# Antibody replacements at the surface of phospholipase A2 HDP-1P

The target was basic phospholipase A2 chain HDP-1P from Vipera nikolskii: NLFQFAKMINGKLGAFSVWNYISYGCYCGWGGQGTPKDATDRCCFVHDCCYGRVRGCNPKLAIYAYSFKKGNIVCGKNNGCLRDICECDRVAANCFHQNQNTYNKNYKFLSSSRCRQTSEQC

The starting antibody Fv, numbered sequentially along each chain: VH: QVQLVQSGAEVKKPGASVKVSCKASGYNSFLYLSHWVRQAPGQGLEWMGRILFIFGEPKYAPRLQDRVTMTRDTSTSTVYMELSSLRSEDTAVYYCARNQPVGRKILFVWGQGTTVTVSS VL: DVVMTQSPLSLPVTLGQPASISCKSSQSLQKGDDPVFLNWFQQRPGQSPRRLIYKTSTRSSGVPDRFSGSGSGTDFTLKISRVEAEDVGVYYCMQSDFPPDTFGQGTRLEIK

Here is the predicted structure of the unmutated complex.
């Protein structure tokens, strides 16, 4: 669920880190359209696409099993849609970490007028 | 549509503690950042600290870190600020405020303020 | 701590005329091309503050376009193109780039 995803982000990137991703670029946070602005925004685009492939659960509410082991996110015993959601979240949190060096504060709370290009297809 | 409602005014003696509450009504998301800001009579605004509501992660102004504690209660959508070892200089109006995401916008919402008077 | 210094501290303005408020930081808030998280708040008499501007130049929802913000590095400005009676109050800048967040001391705007 969103609590678990937020906890992955904070655990991987440090305290308060989830705040940096709640509304970023064109795809991080609520809604999504246009062309992803950068690598971080592309993490969110891919995450949105990943959620769009999940059937049988609400990704925002479904509770899956996961843990941190030596700083790594490990999805636990999950079946069906829970496994898929956990992997979506794990990949996105790792993606944020990998692209931290190019995170651009200009894209935080970016106006939707900056996202009116043709939407990229999953 | 988000309103922040704070607890009522308090009168305290030096050395006591005060705990001010701030409860949201209307929109109820846990992905927000709450701030506490105080204003002594006739003076400007002083940032006291913030708390990331979802995890209860506080960060305090260094001048106050030894005396201030910020907590939250997810079941009631309430944040708290407790200030200990009160002095007359702590007489002020105490505001909660929050950075509240709504869609792709970010609102900044203030509570009505809580007057705390410290007098001997 | 980053010290934010406002000038002037008192600003009498004739109705309909422009007003300009300066806010200077004790160290540069600018890192490369990153936006500066510099906020402006208005506090009308007897009321809670409200945010006018964030990220240096972005108006908050519902704020009239006569308010504008600008600046970089250490120097930031709030401008009111035509002062109205409702603009009376105290204006504060606040930086959020370098914890702890810090306010300027305030600028009192009055109609003369």
């Amino acid at each position: 669920n969103l609590f678990q995803f937020a906890k992955m982000i904070n655990g991987k990137l440090g305290a308060f880190s989830v705040w940096n991703y709640i509304s970023y670029g064109c795809y991080c946070g609520w809604g999504g359209q246009g062309t992803p602005k950068d690598a971080t925004d592309r993490c969110c685009f891919v995450h949105d696409c990943c959620y769009g492939r999940v059937r049988g659960c609400n990704p925002k509410l479904a509770i899956y099993a996961y843990s941190f082991k030596k700083g790594n996110i490990v999805c636990g015993k999950n079946n069906g849609c829970l496994r898929d959601i956990c992997e979506c979240d794990r990949v996105a949190a790792n993606c944020f970490h990998q692209n931290q060096n190019t995170y651009n504060k200009n894209y935080k709370f970016l106006s939707s007028s900056r996202c009116r290009q043709t939407s990229e297809q999953c | 549509q988000v309103q922040l409602v704070q607890s009522g005014a308090e009168v305290k003696k030096p050395g006591a503690s005060v705990k001010v509450s701030c409860k949201a009504s209307g929109y109820n998301s846990f992905l927000y950042l709450s701030h506490w800001v105080r204003q002594a009579p006739g003076q400007g605004l002083e940032w006291m600290g913030r708390i990331l509501f979802i995890f209860g992660e506080p960060k305090y102004a260094p001048r106050l870190q030894d005396r201030v504690t910020m907590t939250r209660d997810t079941s009631t959508s309430t944040v708290y600020m407790e200030l200990s070892s009160l002095r007359s200089e702590d007489t002020a109006v105490y505001y909660c405020a929050r950075n509240q995401p709504v869609g792709r916008k970010i609102l900044f919402v203030w509570g009505q303020g809580t007057t705390v008077t410290v007098s001997s | 701590d980053v010290v934010m210094t406002q000038s002037p501290l008192s600003l009498p303005v004739t109705l309909g005329q422009p007003a300009s408020i300066s806010c200077k930081s004790s160290q540069s808030l600018q890192k490369g091309d990153d936006p500066v998280f510099l906020n402006w708040f208005q506090q009308r008499p007897g009321q809670s503050p409200r945010r006018l501007i964030y990220k240096t130049s972005t108006r908050s929802s519902g704020v009239p376009d006569r308010f504008s913000g600008s600046g970089s590095g250490t120097d930031f400005t709030l401008k009111i193109s035509r002062v109205e009676a409702e603009d009376v109050g105290v204006y504060y800048c606040m930086q959020s780039d370098f914890p702890p967040d810090t306010f300027g001391q305030g600028t009192r705007l009055e109609i003369k």

All structures and outcomes here were computed predictions, not laboratory measurements.

## Around target F16 and W19

Trial 1 made heavy-chain L33M and L52M, and the prediction was weaker binding than for the start, the initial working design. Both leucines had rested against target F16, with L33 also reaching target W19. The methionines each touched both rings, but heavy-chain E57 lost its hydrogen bond to the target F16 backbone. Branched leucine may hold this patch more firmly than flexible methionine.

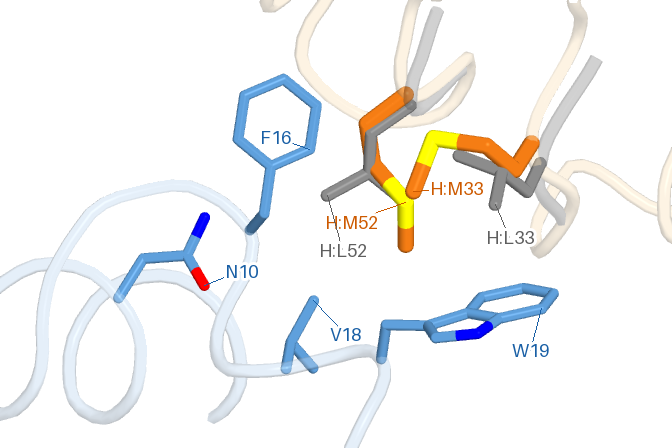
Heavy-chain L33M and L52M near target F16 and W19, with old side chains gray, new ones orange and target residues blue. Each close-up shows one of several predicted models, with close polar atoms joined by dashes; a bond that most other predictions lack is treated as absent in the text.

Trial 2 paired heavy-chain Y32W with light-chain D33L. Put simply, the antibody was predicted to stick less tightly. Either aromatic side chain only grazed target W19, while leucine gave up the aspartate's faint contact with target N106. Light-chain D34 and P35 both left target K105, suggesting that their loop had been disturbed.

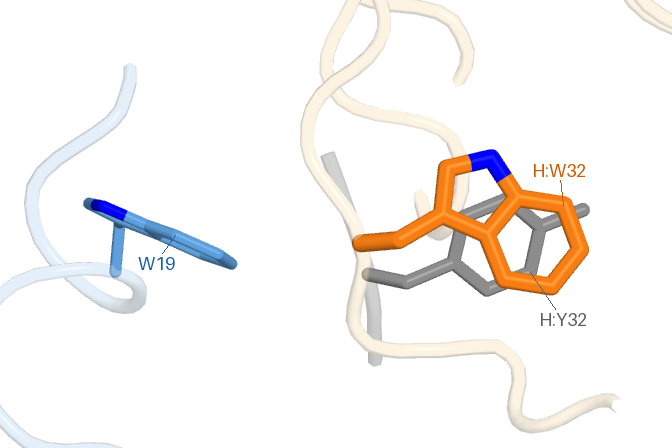
Heavy-chain Y32W beside target W19.

With heavy-chain P101V and I106T in place, trial 3 fell far below the working design in predicted binding. The proline had lain against target W19 and I22, and the isoleucine against target W19 and F109. No reliable pose emerged, so lost loop rigidity and reduced hydrophobic surface remained only possible explanations.

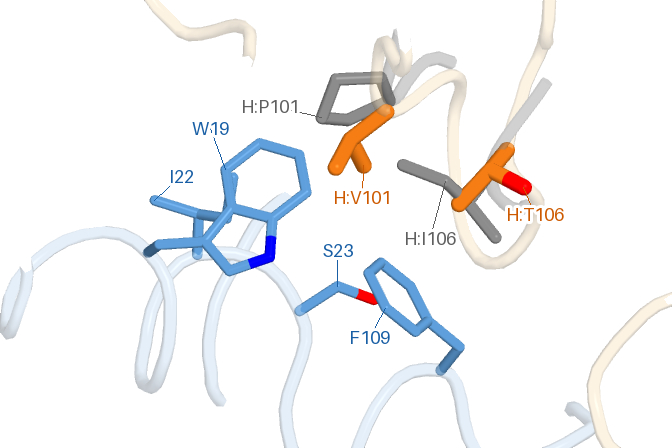
Heavy-chain P101V and I106T with target W19, I22 and F109.

In trial 4, the computed affinity of heavy-chain R50F came out about even with the working design. Phenylalanine leaned on target F16 as arginine had, so a positive charge seemed unnecessary there. Gains and losses elsewhere apparently balanced, and the starting sequence was retained.

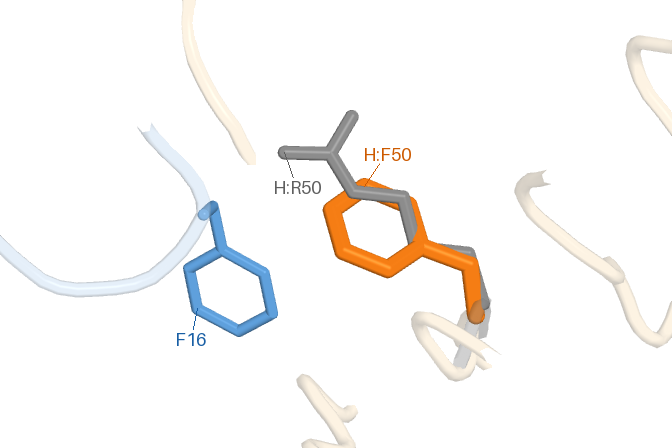
Heavy-chain R50F beside target F16.

## The target's first helix and adjoining loop

For trial 5, the model suggested that heavy-chain F55L and N99E together hardly affected recognition. Leucine kept the phenylalanine's contacts with target A6, K7 and N10 and added target F3. Glutamate, like asparagine, lay against target W19. However, heavy-chain I106 left that ring, and heavy-chain R104 lost two hydrogen bonds to the target backbone. The pair was set aside.

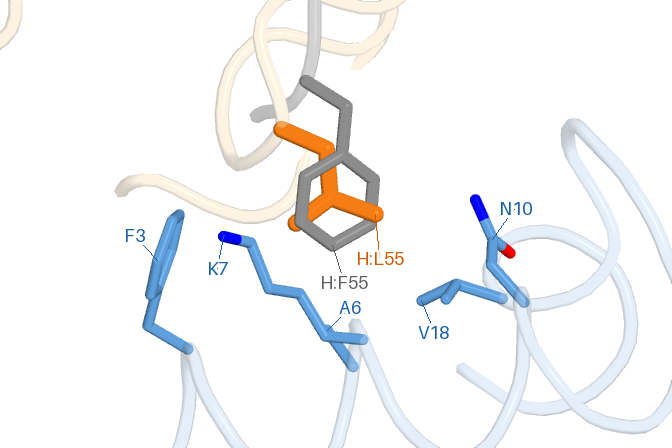
Heavy-chain F55L against target F3, A6, K7 and N10.

Trial 6 made heavy-chain F55L alone, and the expectation was stronger binding. Leucine covered the same target residues, A6, K7 and N10, so the contacts offered no clear explanation; perhaps a smaller aliphatic group fitted the helix more comfortably. The comparison implied that heavy-chain N99E had offset this benefit in trial 5. F55L entered the working design.

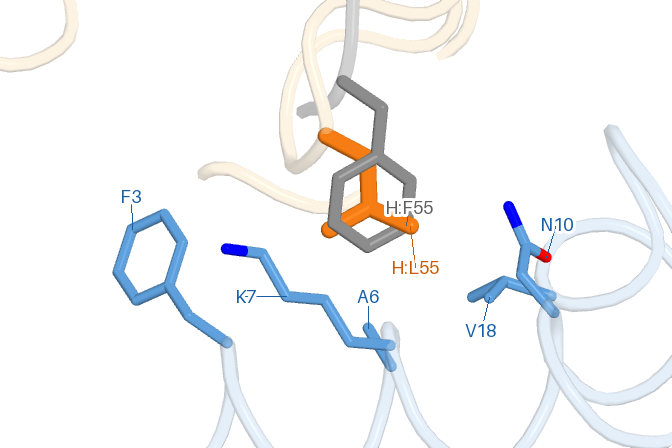
Heavy-chain F55L beside target A6, K7 and N10.

Trial 7 combined heavy-chain E57W and P101L. In short, the modelled antibody held on far less tightly. The glutamate had hydrogen-bonded to target N10 and the backbone of target F16, and tryptophan lacks its acceptor oxygens. The proline had touched target W19, I22 and F109. Without a dependable pose, the new contacts could not be interpreted.

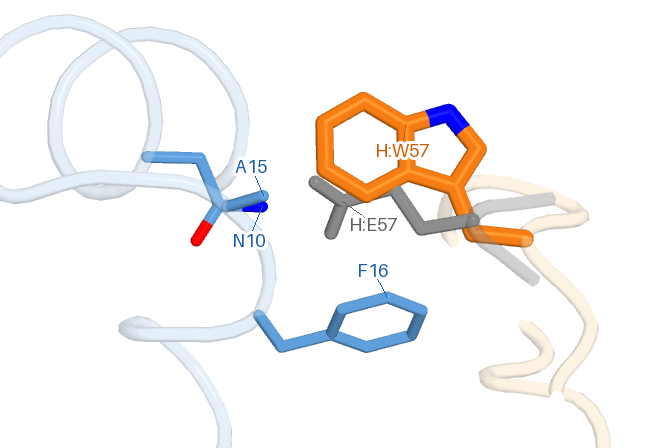
Heavy-chain E57W with target N10, A15 and F16.

## The aromatic patch and target K105

Carrying heavy-chain I106L and light-chain D34Q, trial 8 roughly matched the working design in predicted binding and was not adopted. Leucine preserved the isoleucine's contacts with target W19 and F109, and glutamine rested on target K105 as aspartate had. Both appeared to fill the existing roles.

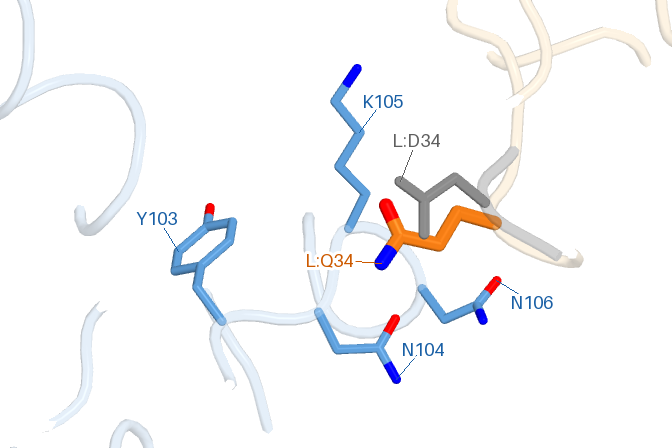
Light-chain D34Q near target K105 and N106.

In trial 9, the predicted affinity of heavy-chain F30M with L52W came out far behind. The phenylalanine had made no consistent target contact, whereas the leucine had sat on target F16. A bulky tryptophan might have crowded that ring, but the pose was uncertain and neither replacement was tested alone.

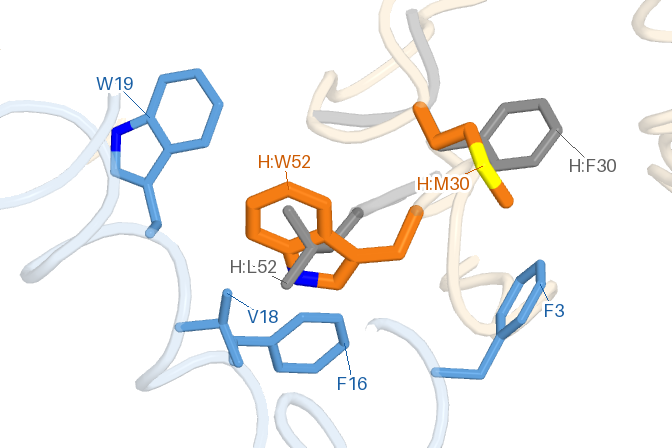
Heavy-chain F30M and L52W with target F3, F16 and W19.

Trial 10 isolated heavy-chain I106L, which the model suggested left recognition essentially unchanged. Either isomer bridged target W19 and F109, so hydrophobic bulk seemed to matter more than where the side chain branched. Isoleucine stayed.

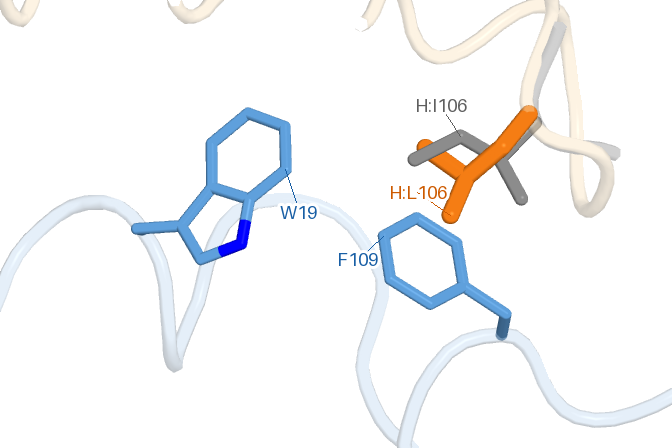
Heavy-chain I106L beside target W19 and F109.

Trial 11 joined heavy-chain P58T to light-chain D34Q, and the forecast was slightly stronger binding. Threonine, like proline, merely brushed target F16. Glutamine kept the contact with target K105 and added a hydrogen bond to its backbone. That lysine also gained a salt bridge with light-chain D97 and contact with light-chain F37. Both replacements were carried forward, although D34Q had shown no benefit in trial 8 and could not take sole credit.

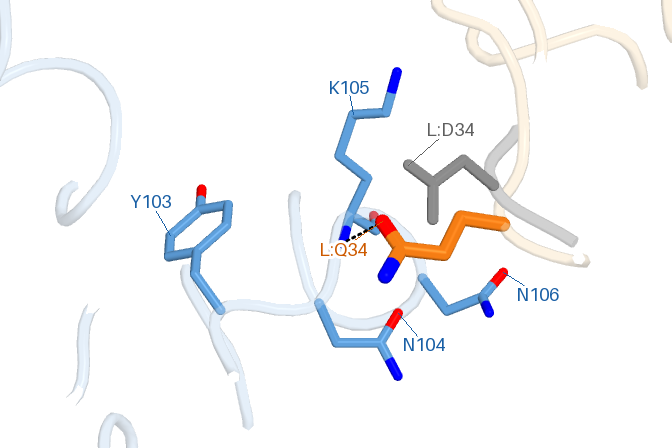
Light-chain D34Q alongside target Y103, N104, K105 and N106.

## The target's C-terminal stretch and G25 loop

Trial 12 introduced light-chain K55F. Put simply, the antibody was expected to stick about as before. The lysine's hydrogen bond to the target K108 backbone gave way to ring packing against target F109, apparently a fair exchange of polar for nonpolar contact. Lysine was retained.

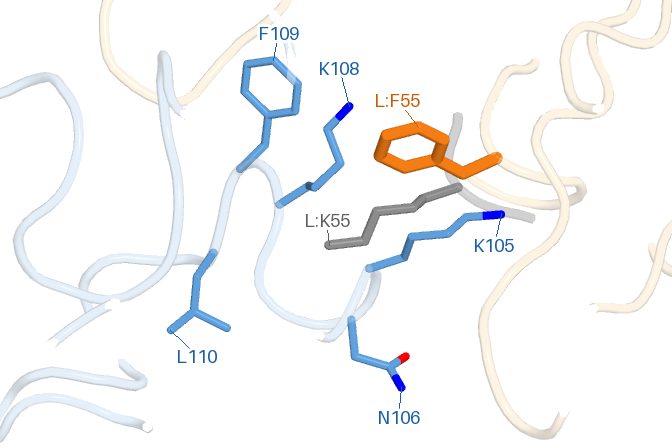
Light-chain K55F near target K108 and F109.

With heavy-chain R104W and light-chain F37R, trial 13 underperformed the working design in predicted binding. Tryptophan kept the arginine's hydrogen bond to the target G25 backbone, lost the one to target C26, and settled against target W30 and L110. In the light chain, a ring that had supported target K105 became a positive charge beside it. Repulsion and the lost bond could both have contributed.

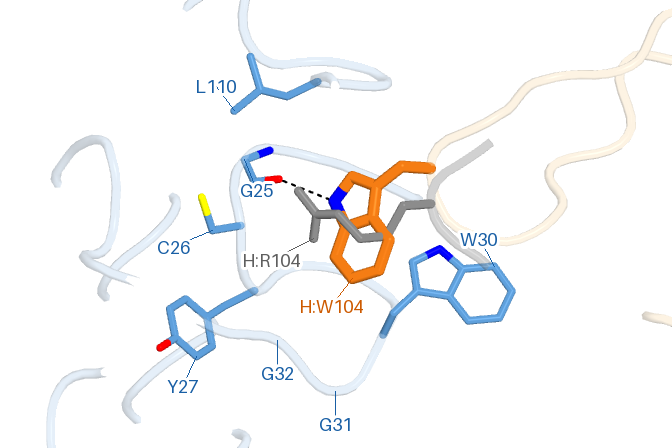
Heavy-chain R104W among target G25, C26, W30 and L110.

In trial 14, the modelled affinity of light-chain F37Q came out roughly level, and the replacement was not kept. Glutamine scarcely reached target K105, so the ring's packing there seemed dispensable. Tolerance of a neutral side chain was consistent with charge repulsion in trial 13, without proving it.

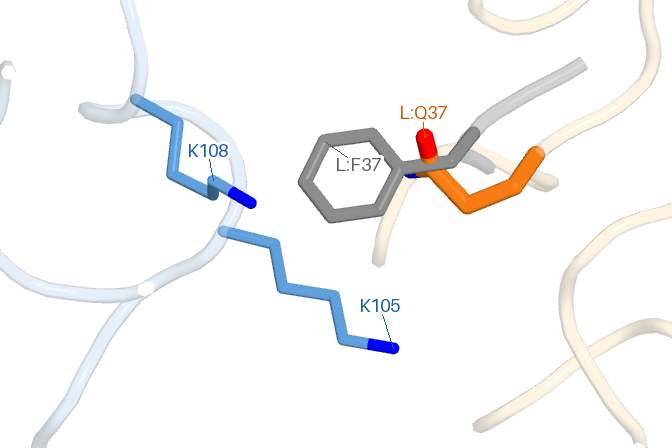
Light-chain F37Q near target K105 and K108.

For trial 15, the model suggested that heavy-chain N99E with light-chain P35V enhanced recognition. Glutamate maintained the contact with target W19. Where proline had simply rested on target K105 and N106, valine hydrogen-bonded to both through its backbone. Replacing proline frees a backbone NH and relaxes the loop's geometry, a plausible reason, though P35V was never isolated. Both joined the working design.

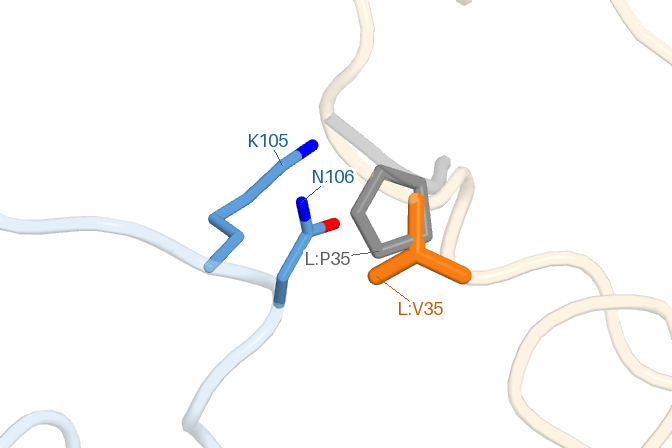
Light-chain P35V beside target K105 and N106.

## The heavy-chain CDR-H2 and CDR-H3 contacts

Trial 16 made heavy-chain E57W and R104N, and the prediction was much weaker binding. Tryptophan still touched target A15 and F16 but lost the glutamate's hydrogen bonds to target N10 and F16. Asparagine bonded to target S112 instead of the target G25 backbone. The new contacts apparently could not make up for losing two polar anchors.

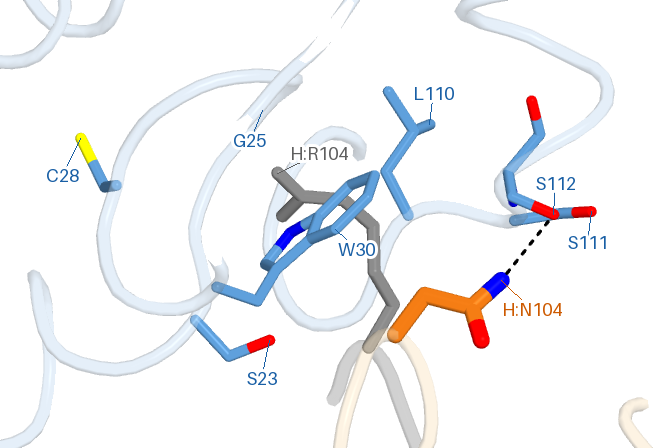
Heavy-chain R104N with target G25, W30 and S112.

Trial 17 paired heavy-chain I54F with P101V. In plain terms, the computed grip loosened. Phenylalanine met target L2, F3 and A6 as isoleucine had, but neighboring heavy-chain F30, L31 and L55 each lost a contact with that helix, perhaps through crowding. Valine kept target I22 and gained target S23 and F109, while giving up the proline's contact with target W19.

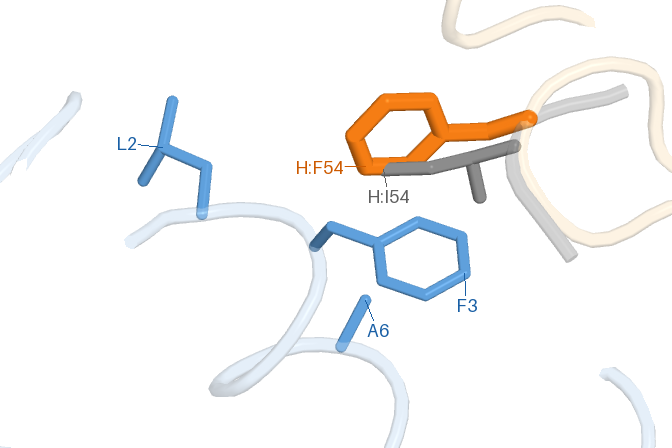
Heavy-chain I54F against target L2, F3 and A6.

With heavy-chain I106L and light-chain D33N in place, trial 18 about equalled the working design in predicted binding and was set aside. Leucine again spanned target W19 and F109. The asparagine's backbone bonded to target N106, which aspartate had only skimmed, but contacts lost elsewhere may have cancelled any benefit.

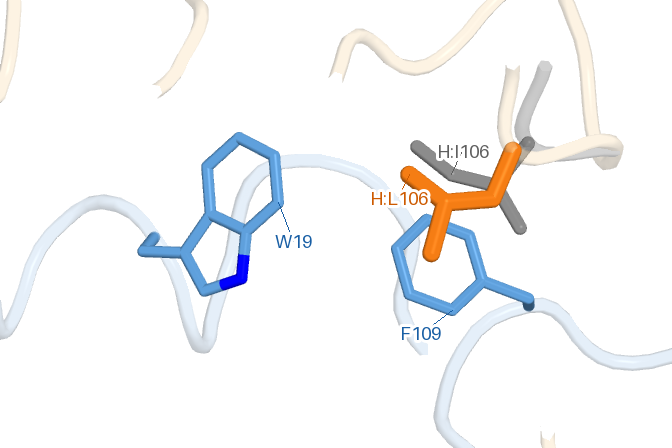
Heavy-chain I106L with target W19 and F109.

In trial 19, the predicted affinity of heavy-chain P101D with R104F trailed far behind. Aspartate put a charge where proline had met hydrophobic target W19 and I22, and a phenyl ring could not reproduce the arginine's hydrogen bond to the target G25 backbone. These reasons stayed tentative because the pose was unreliable.

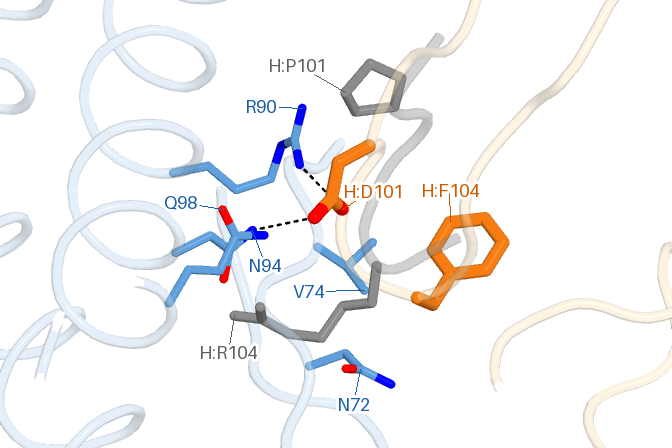
Heavy-chain P101D and R104F, with the old binder laid onto the new pose near target N72, V74, R90, N94 and Q98.

## The whole interface

The best design came from trial 15 and was predicted to bind far better than the start. It carried heavy-chain F55L, P58T and N99E, with light-chain D34Q and P35V.

Its sequence was: VH: QVQLVQSGAEVKKPGASVKVSCKASGYNSFLYLSHWVRQAPGQGLEWMGRILFILGETKYAPRLQDRVTMTRDTSTSTVYMELSSLRSEDTAVYYCAREQPVGRKILFVWGQGTTVTVSS VL: DVVMTQSPLSLPVTLGQPASISCKSSQSLQKGDQVVFLNWFQQRPGQSPRRLIYKTSTRSSGVPDRFSGSGSGTDFTLKISRVEAEDVGVYYCMQSDFPPDTFGQGTRLEIK

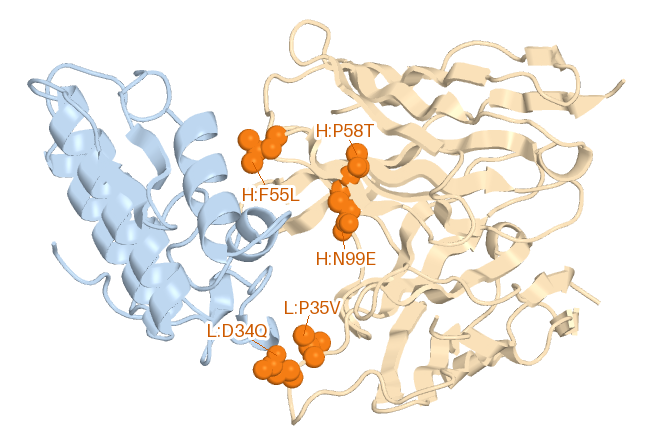
The final complex, with the target pale blue, the antibody pale orange and side chains that differ from the start as orange spheres.

The predictions favored compact hydrophobic side chains over the target's aromatic patch: heavy-chain L33 and L52 on target F16, heavy-chain P101 on target W19 and I22, and isoleucine or leucine at heavy-chain 106 across target W19 and F109. Along the target's first helix, they favored heavy-chain I54 and L55, the latter being the only improvement isolated by a single replacement.

Around this core, the favored contacts were polar and often involved backbone. Heavy-chain E57 supplied acceptors for target N10 and F16, and heavy-chain R104 supplied a long donor for target G25. Light-chain Q34, the V35 backbone and acidic D97 surrounded target K105. Heavy-chain 50 and light-chain 55 tolerated phenylalanine, and light-chain 37 tolerated glutamine.

The predictions argued against larger or more flexible side chains at heavy-chain 33, 52 and 54, against replacing heavy-chain E57, P101 or R104, and against leucine at light-chain 33 or arginine at light-chain 37, beside target K105. Each of these warnings came from paired replacements, so the individual costs remained uncertain.